Designing a minibinder for a Fictibacillus SLAP domain-containing protein

A tryptophan on a short helical stretch marks the site considered here, among small alanines, hydrophobic strand residues and several charged side chains. It belongs to the target, a SLAP domain-containing protein from Fictibacillus, and the sequence shown may be just one domain. All structures and binding effects below are a prediction model's informed guesses, not measurements.

Target sequence: MIWEKRRRVLMQKLLFEPAWDKALASQDREYIKKIFEETKDAAPEDAISSAVLRKAVNHKGERLVTVLIHNRSSEEEVFHDRTVELQKEDGSSEEKAFTLPIAVPPYTSMPWTFIFPAKEAEEDFVTQNIKLIS

Starting minibinder, 93 residues: QPEFSPAEKAYIKAVEKEGPSLEEEYGESGFVALSNAMMIYLALDPDSEEKEFIYKFLVYLASKRYKDPNASEETKSNALSILQFLFERKAAQ

In the starting model, binder helix 2 lies against target W20, W112 and their neighbours, helix 3 reaches target K60, and helix 4 rests on target A19, K22 and A23. Each round makes several substitutions in the incumbent, the best design so far, so explanations involving any single one are inferences.

1. Should the combination E25->P, E28->L and L42->G be avoided? Yes, predicted binding drops steeply, and the starting design stays. In that design, binder E25 grazes target H59, E28 forms a salt bridge with target R54, and L42 lies against target E17 and W112. The variant cannot be placed reliably. Glycine removes a packing side chain, and both glycine and proline tend to weaken helices, so the fold may suffer along with the interface.

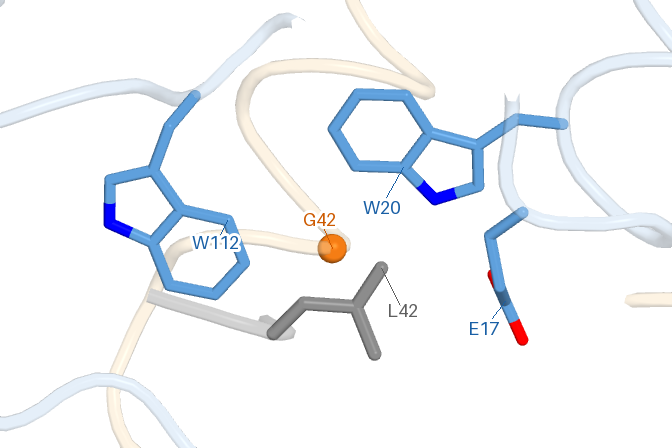
Binder L42->G near target E17, W20 and W112, with the old side chain gray, the new one orange and target residues blue. Only one of the repeated predictions is pictured each time, with dashes for its possible hydrogen bonds; some don't hold up in repeat predictions, and the text doesn't count them.

2. Would one expect I40->S, L42->P and E50->M to lower predicted binding? Yes, much weaker binding is predicted, and the incumbent stands. The binder docks differently, with position 40 exchanging its packing against target L64 for hydrogen bonds to target R54, T66 and T113. Binder P42 has no lasting partner, and M50 loses the salt bridge to target K60. New hydrogen bonds apparently cannot make up for lost packing, lost charge pairing and a proline within helix 2.

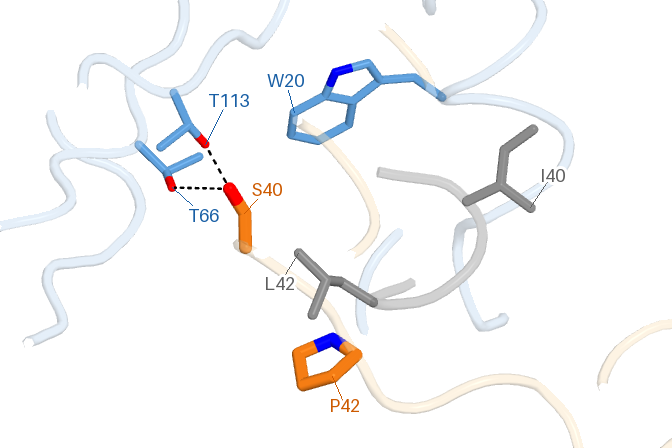
Binder I40->S and L42->P near target W20, T66 and T113, with the old binder overlaid on the new pose.

3. Can you tell me if E25->P with I82->F compromises binding? Yes, modelled binding is badly compromised, and neither is kept. Binder P25 loses a faint contact with target H59, while F82 meets target K22 and A23 as isoleucine does. The binder shifts, gaining contacts along helix 2 but lifting its N78 and S81 off target K22. The larger ring may displace helix 4, or proline may distort helix 1.

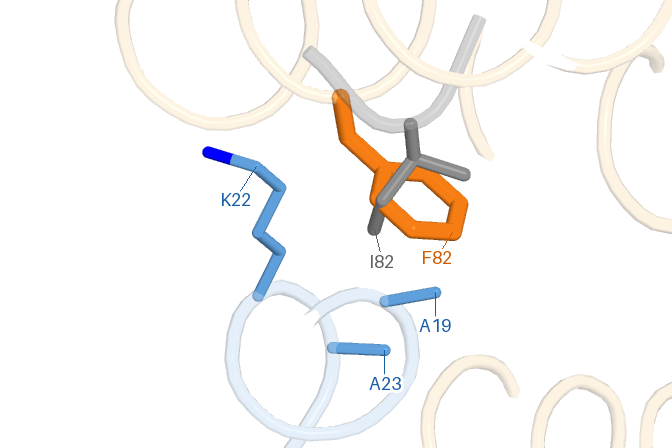
Binder I82->F beside target A19, K22 and A23.

4. How do Y26->D, L42->E and L44->Y affect recognition of the target? Predicted recognition suffers greatly, so the incumbent remains. Beforehand, binder Y26 brushes target H59, L42 covers target E17 and W112, and loop residue L44 meets target I115. Afterwards, no trustworthy arrangement emerges. Glutamate at binder position 42 would put a negative charge beside target E17 while removing hydrophobic cover from the tryptophan, a plausible double cost.

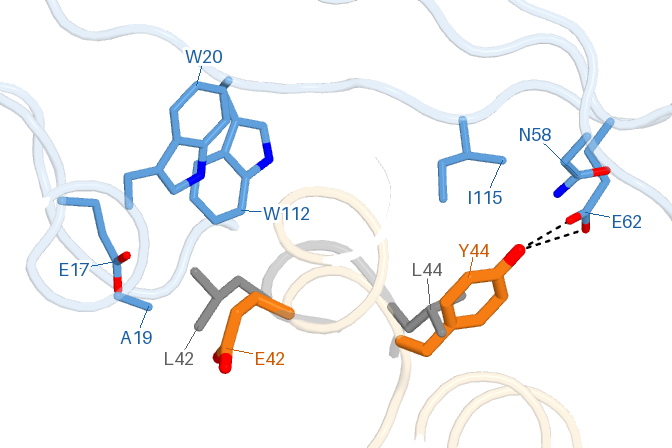
Binder L42->E and L44->Y among target residues including E17, W112 and I115.

5. So if I introduce E25->K and F85->Y, does binding go down? No, it is predicted to go up, and this variant becomes the incumbent. Binder residue 25 still only skims target H59, and the ring at 85 still rests on target A19. Elsewhere, binder Y26 settles against target H59 and A43 against target I115. The pair may improve the overall seating, but their own contacts explain little and neither can be credited alone.

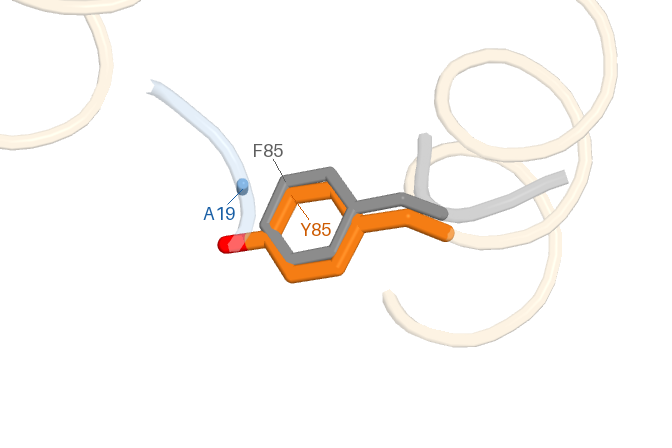
Binder F85->Y beside target A19.

6. What is the binding consequence of K25->E with L34->F? Computed binding is reduced, so K25 and L34 stay. Binder position 25 remains marginally in touch with target H59. Phenylalanine takes over leucine's contact with target A23, which binder M38 now also reaches. These contacts do not explain the decline, which could reflect the restored negative charge, the bulkier ring or both.

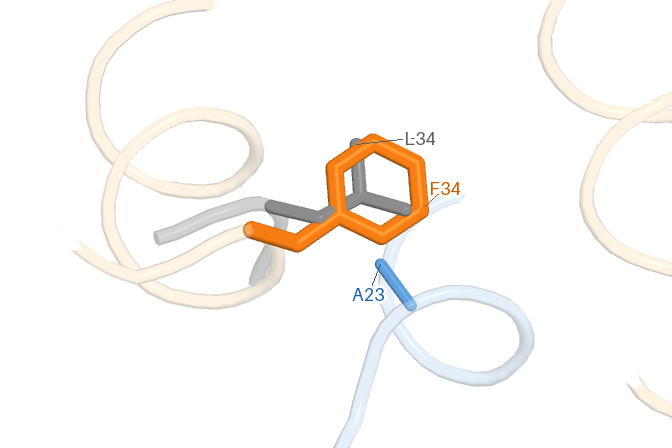
Binder L34->F beside target A23.

7. Should M39->L together with L44->R be avoided? Yes, expected binding falls sharply, and both are discarded. Binder M39 normally reaches target W20, P111, W112 and T113, while L44 lies against target I115. The variant finds no convincing placement. Branched leucine may be unable to follow flexible methionine between the target's helix and strand, and arginine would bring charge to a hydrophobic contact.

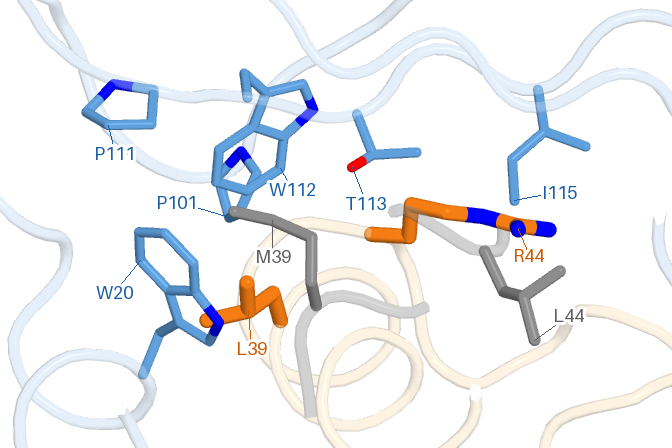
Binder M39->L and L44->R near target W20, W112, T113 and I115, with the variant overlaid on the earlier pose.

8. Would one anticipate that E28->L, V32->S and M38->L weaken modelled binding relative to the incumbent? No, better binding is predicted, and all three are carried forward. Binder position 28 has no stable target contact before or after. S32 forms a hydrogen bond with target D28, where valine has no partner, and L38 preserves methionine's packing against target A19 and W20. Binder S35 also gains packing against target W20, and R65 hydrogen-bonds to the backbone of target A23. A small hydroxyl suits a nearby carboxylate, making S32 a plausible contributor, though its effect is not isolated.

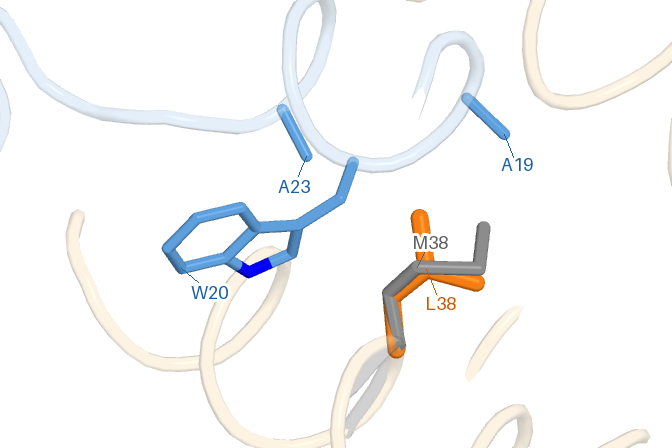
Binder M38->L beside target A19, W20 and A23.

9. Does I40->V with R65->I compromise binding? Yes, severely in the prediction, and the incumbent holds. The shorter V40 only grazes target L64 and I115, whereas isoleucine sits against L64. Binder I65 cannot supply arginine's hydrogen bond to the backbone of target A23. New backbone hydrogen bonds appear with target H59 and R54, but packing against target A25 and T113 disappears. Both original side chains may be valuable for their reach.

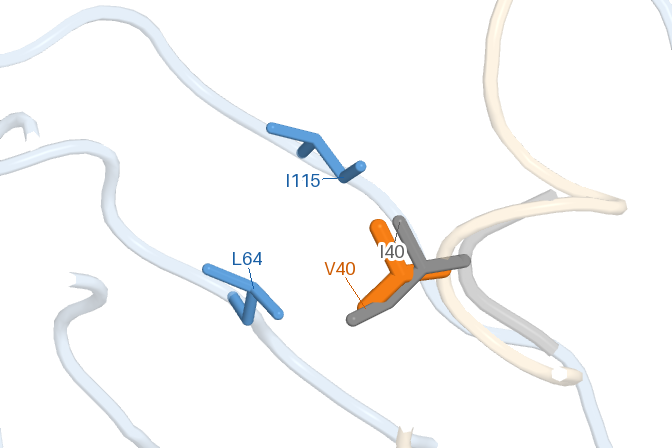
Binder I40->V beside target L64 and I115.

10. Could you help me understand what L42->K and N78->D do to recognition? Modelled recognition suffers heavily, and the pair is dropped. In the incumbent, L42 touches target E17 and W112, and N78 touches target K22. The new charges look complementary to target E17 and K22, yet no dependable complex results. With both charge signs now tried at binder position 42, hydrophobic packing seems more useful there than charge pairing, although accompanying substitutions cloud each comparison.

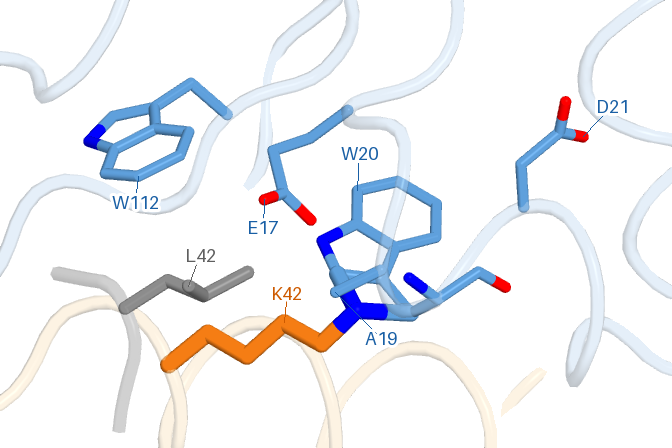
Binder L42->K near target E17, W20, D21 and W112.

11. If I introduce Y26->T and S35->M, does binding go down? Yes, predicted binding drops a long way, leaving the incumbent in place. Binder M35 still contacts target W20, A23 and L24, but serine's backbone hydrogen bond with W20 is gone. The binder shifts, its residue 26 moves from target H59 to target Y31, and its S32 loses the bond to target D28. Methionine may need more room than this close approach allows.

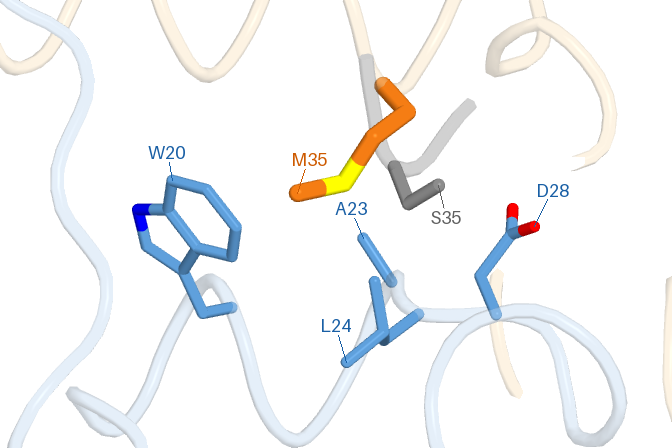
Binder S35->M among target W20, A23, L24 and D28.

12. How would you summarise the effect of F31->R, S35->N and L42->I? Binding is reduced in the model, and none is adopted. The binder takes a different pose. Its R31 loses phenylalanine's contact with target A25, N35 leaves target W20 to brush target A25 and D28, and I42 meets target W20 and L24 instead of E17 and W112. Keeping position 42 hydrophobic is thus not enough to preserve the arrangement when these other positions change.

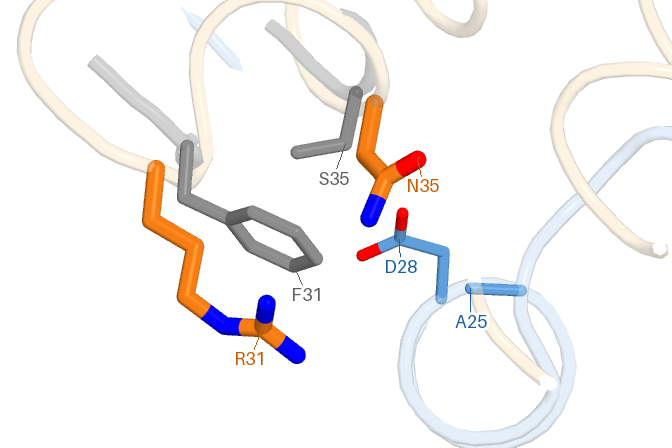
Binder S35->N and F31->R near target A25 and D28, with the old binder overlaid on the new pose.

13. Should I avoid combining F31->G, S32->Y and S35->T? Yes, computed binding is far poorer, and the incumbent continues. Its F31 rests on target A25, S32 bonds to target D28, and S35 nestles among target W20, A23 and L24. The variant's position is too uncertain to assign contacts. Glycine removes a packing surface, tyrosine adds considerable bulk, and even threonine's extra methyl group may crowd position 35.

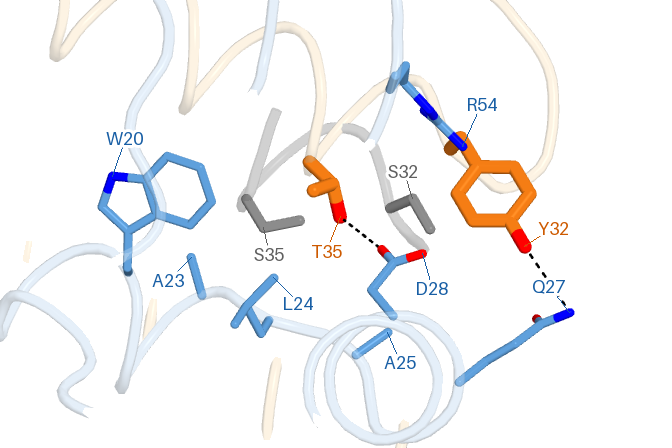
Binder S35->T and S32->Y near target W20, A23, L24 and D28.

14. Would one expect the variant with S35->L and M39->W to bind less well than the incumbent? Yes, its expected binding is far weaker, so it is set aside. Binder S35 and M39 sit about one helical turn apart, and both touch target W20. With both enlarged, the model offers no credible docking. Extra hydrophobic surface helps only where it fits, and here it probably holds helix 2 away from the target.

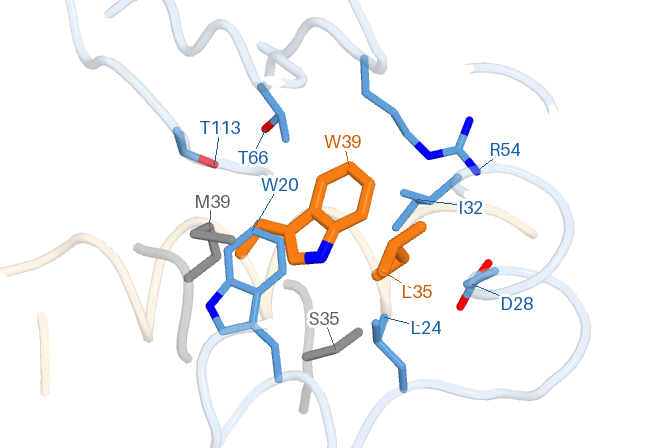
Binder M39->W and S35->L near target W20, L24, D28 and T113.

15. Can you tell me whether L38->Y, M39->A and E50->Q compromise binding? They do, by a large predicted margin, and all are rejected. In a shifted pose, binder Y38 retains target A19 and W20 and adds packing and a hydrogen bond with target E17. However, A39 only skims target W20 and T113, giving up methionine's broad contact, and Q50 trades the salt bridge with target K60 for a hydrogen bond to target E62. The losses likely outweigh the polar gains.

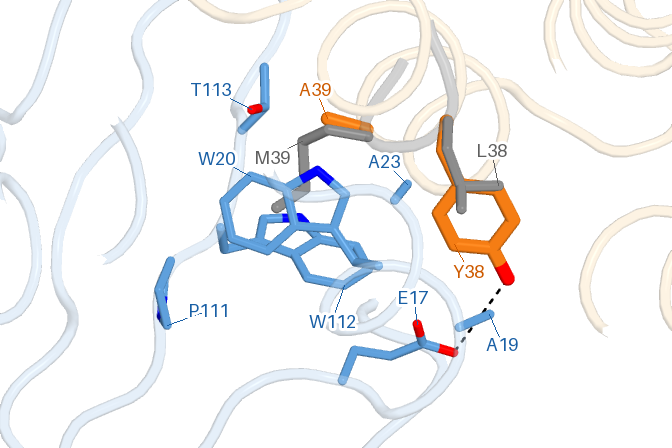
Binder L38->Y and M39->A near target E17, A19, W20, W112 and T113.

16. What happens to recognition with A43->Q, R65->A and Y85->T? It is predicted to deteriorate greatly, and the incumbent is retained. There, binder A43 fits against target T113 and I115, R65 bonds to the backbone of target A23, and Y85 covers target A19. No reliable structure shows what replaces these contacts. Glutamine may be too long for alanine's space, while the other substitutions remove a hydrogen-bonding side chain and an aromatic surface.

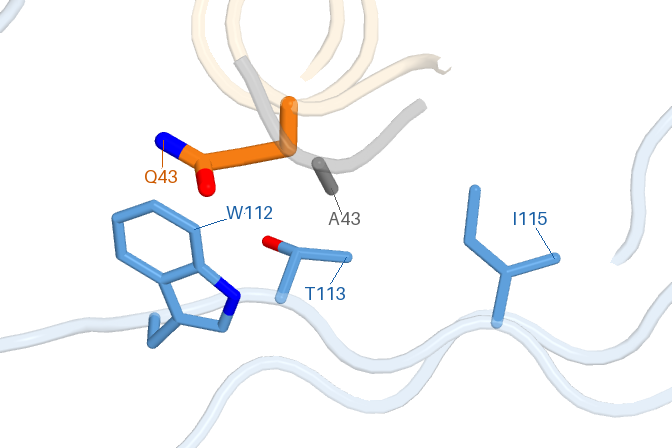
Binder A43->Q beside target W112, T113 and I115.

17. So with S32->I, N36->Q and I40->V, does binding go down? Yes, modelled binding plunges, and nothing is carried forward. The incumbent's S32 bonds to target D28, N36 lightly touches target R54, and I40 leans on target L64, whereas the variant has no well-defined bound position. Isoleucine lacks serine's hydroxyl, and valine again shortens position 40, consistent with round 9. The contribution of Q36 is unclear.

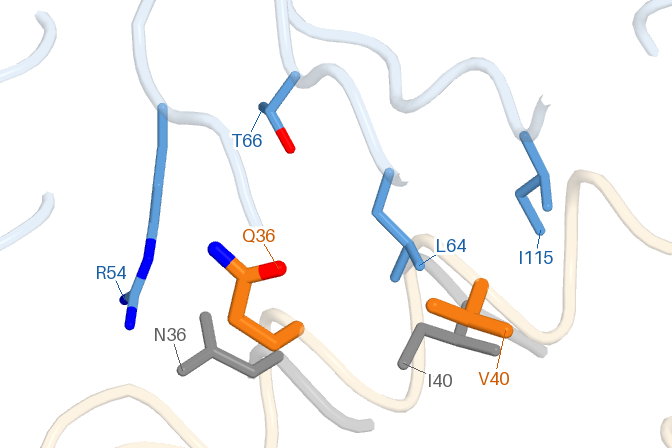
Binder I40->V and N36->Q near target R54, L64, T66 and I115.

18. What, in brief, do S35->L, R65->W and I82->Q do to binding? They greatly reduce it in the prediction, and the incumbent stays. Binder S35, R65 and I82 converge on target A23 from different helices, with I82 also touching target K22. The variant cannot be docked with any certainty. Larger residues at 35 and 65 may obstruct that approach, and glutamine makes position 82 more polar.

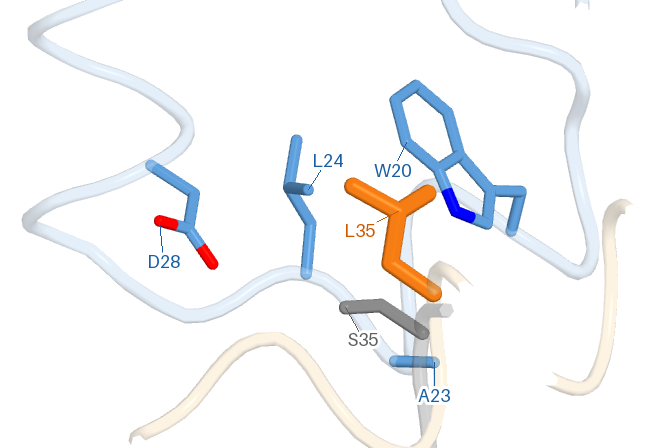
Binder S35->L near target W20, A23, L24 and D28, with the variant overlaid on the earlier pose.

The best design overall comes from round 8. It carries E25->K and F85->Y from round 5, plus E28->L, V32->S and M38->L. It is predicted to bind better than the starting design, with a confidently modelled interface.

Final sequence: QPEFSPAEKAYIKAVEKEGPSLEEKYGLSGFSALSNALMIYLALDPDSEEKEFIYKFLVYLASKRYKDPNASEETKSNALSILQYLFERKAAQ

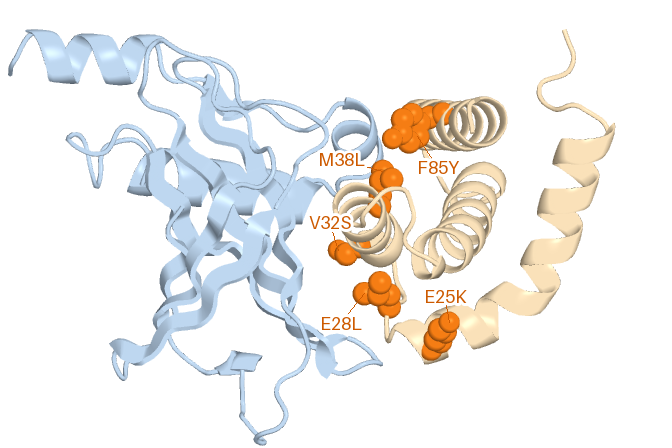
The whole final complex, with the target pale blue, the binder pale orange and side chains that differ from the start shown as orange spheres.

The predictions favor a binder whose helix 2 fits closely around target W20 and the adjacent strands. That means a small serine at binder position 35, leucine at 38 against target A19 and W20, and flexible methionine at 39 reaching both target W20 and W112. Isoleucine at 40 meets target L64, leucine at 42 covers target E17 and W112, and compact alanine at 43 fits against target T113 and I115.

Around this core, the favored design pairs binder S32 with target D28, E50 with target K60, and R65 with the backbone of target A23. Binder K25 and Y26 rest on target H59, while F31, L34, I82 and Y85 supply nonpolar surface along the target stretch from A19 to A25.

The predictions disfavor combinations that enlarge binder position 35, replace M39 or L42, shorten I40, remove those polar partnerships, or put proline or glycine into the helices. Because the substitutions come in groups, these preferences remain inferences, but together they favor preserving the snug central fit over adding bulk or hydrogen bonds at its expense.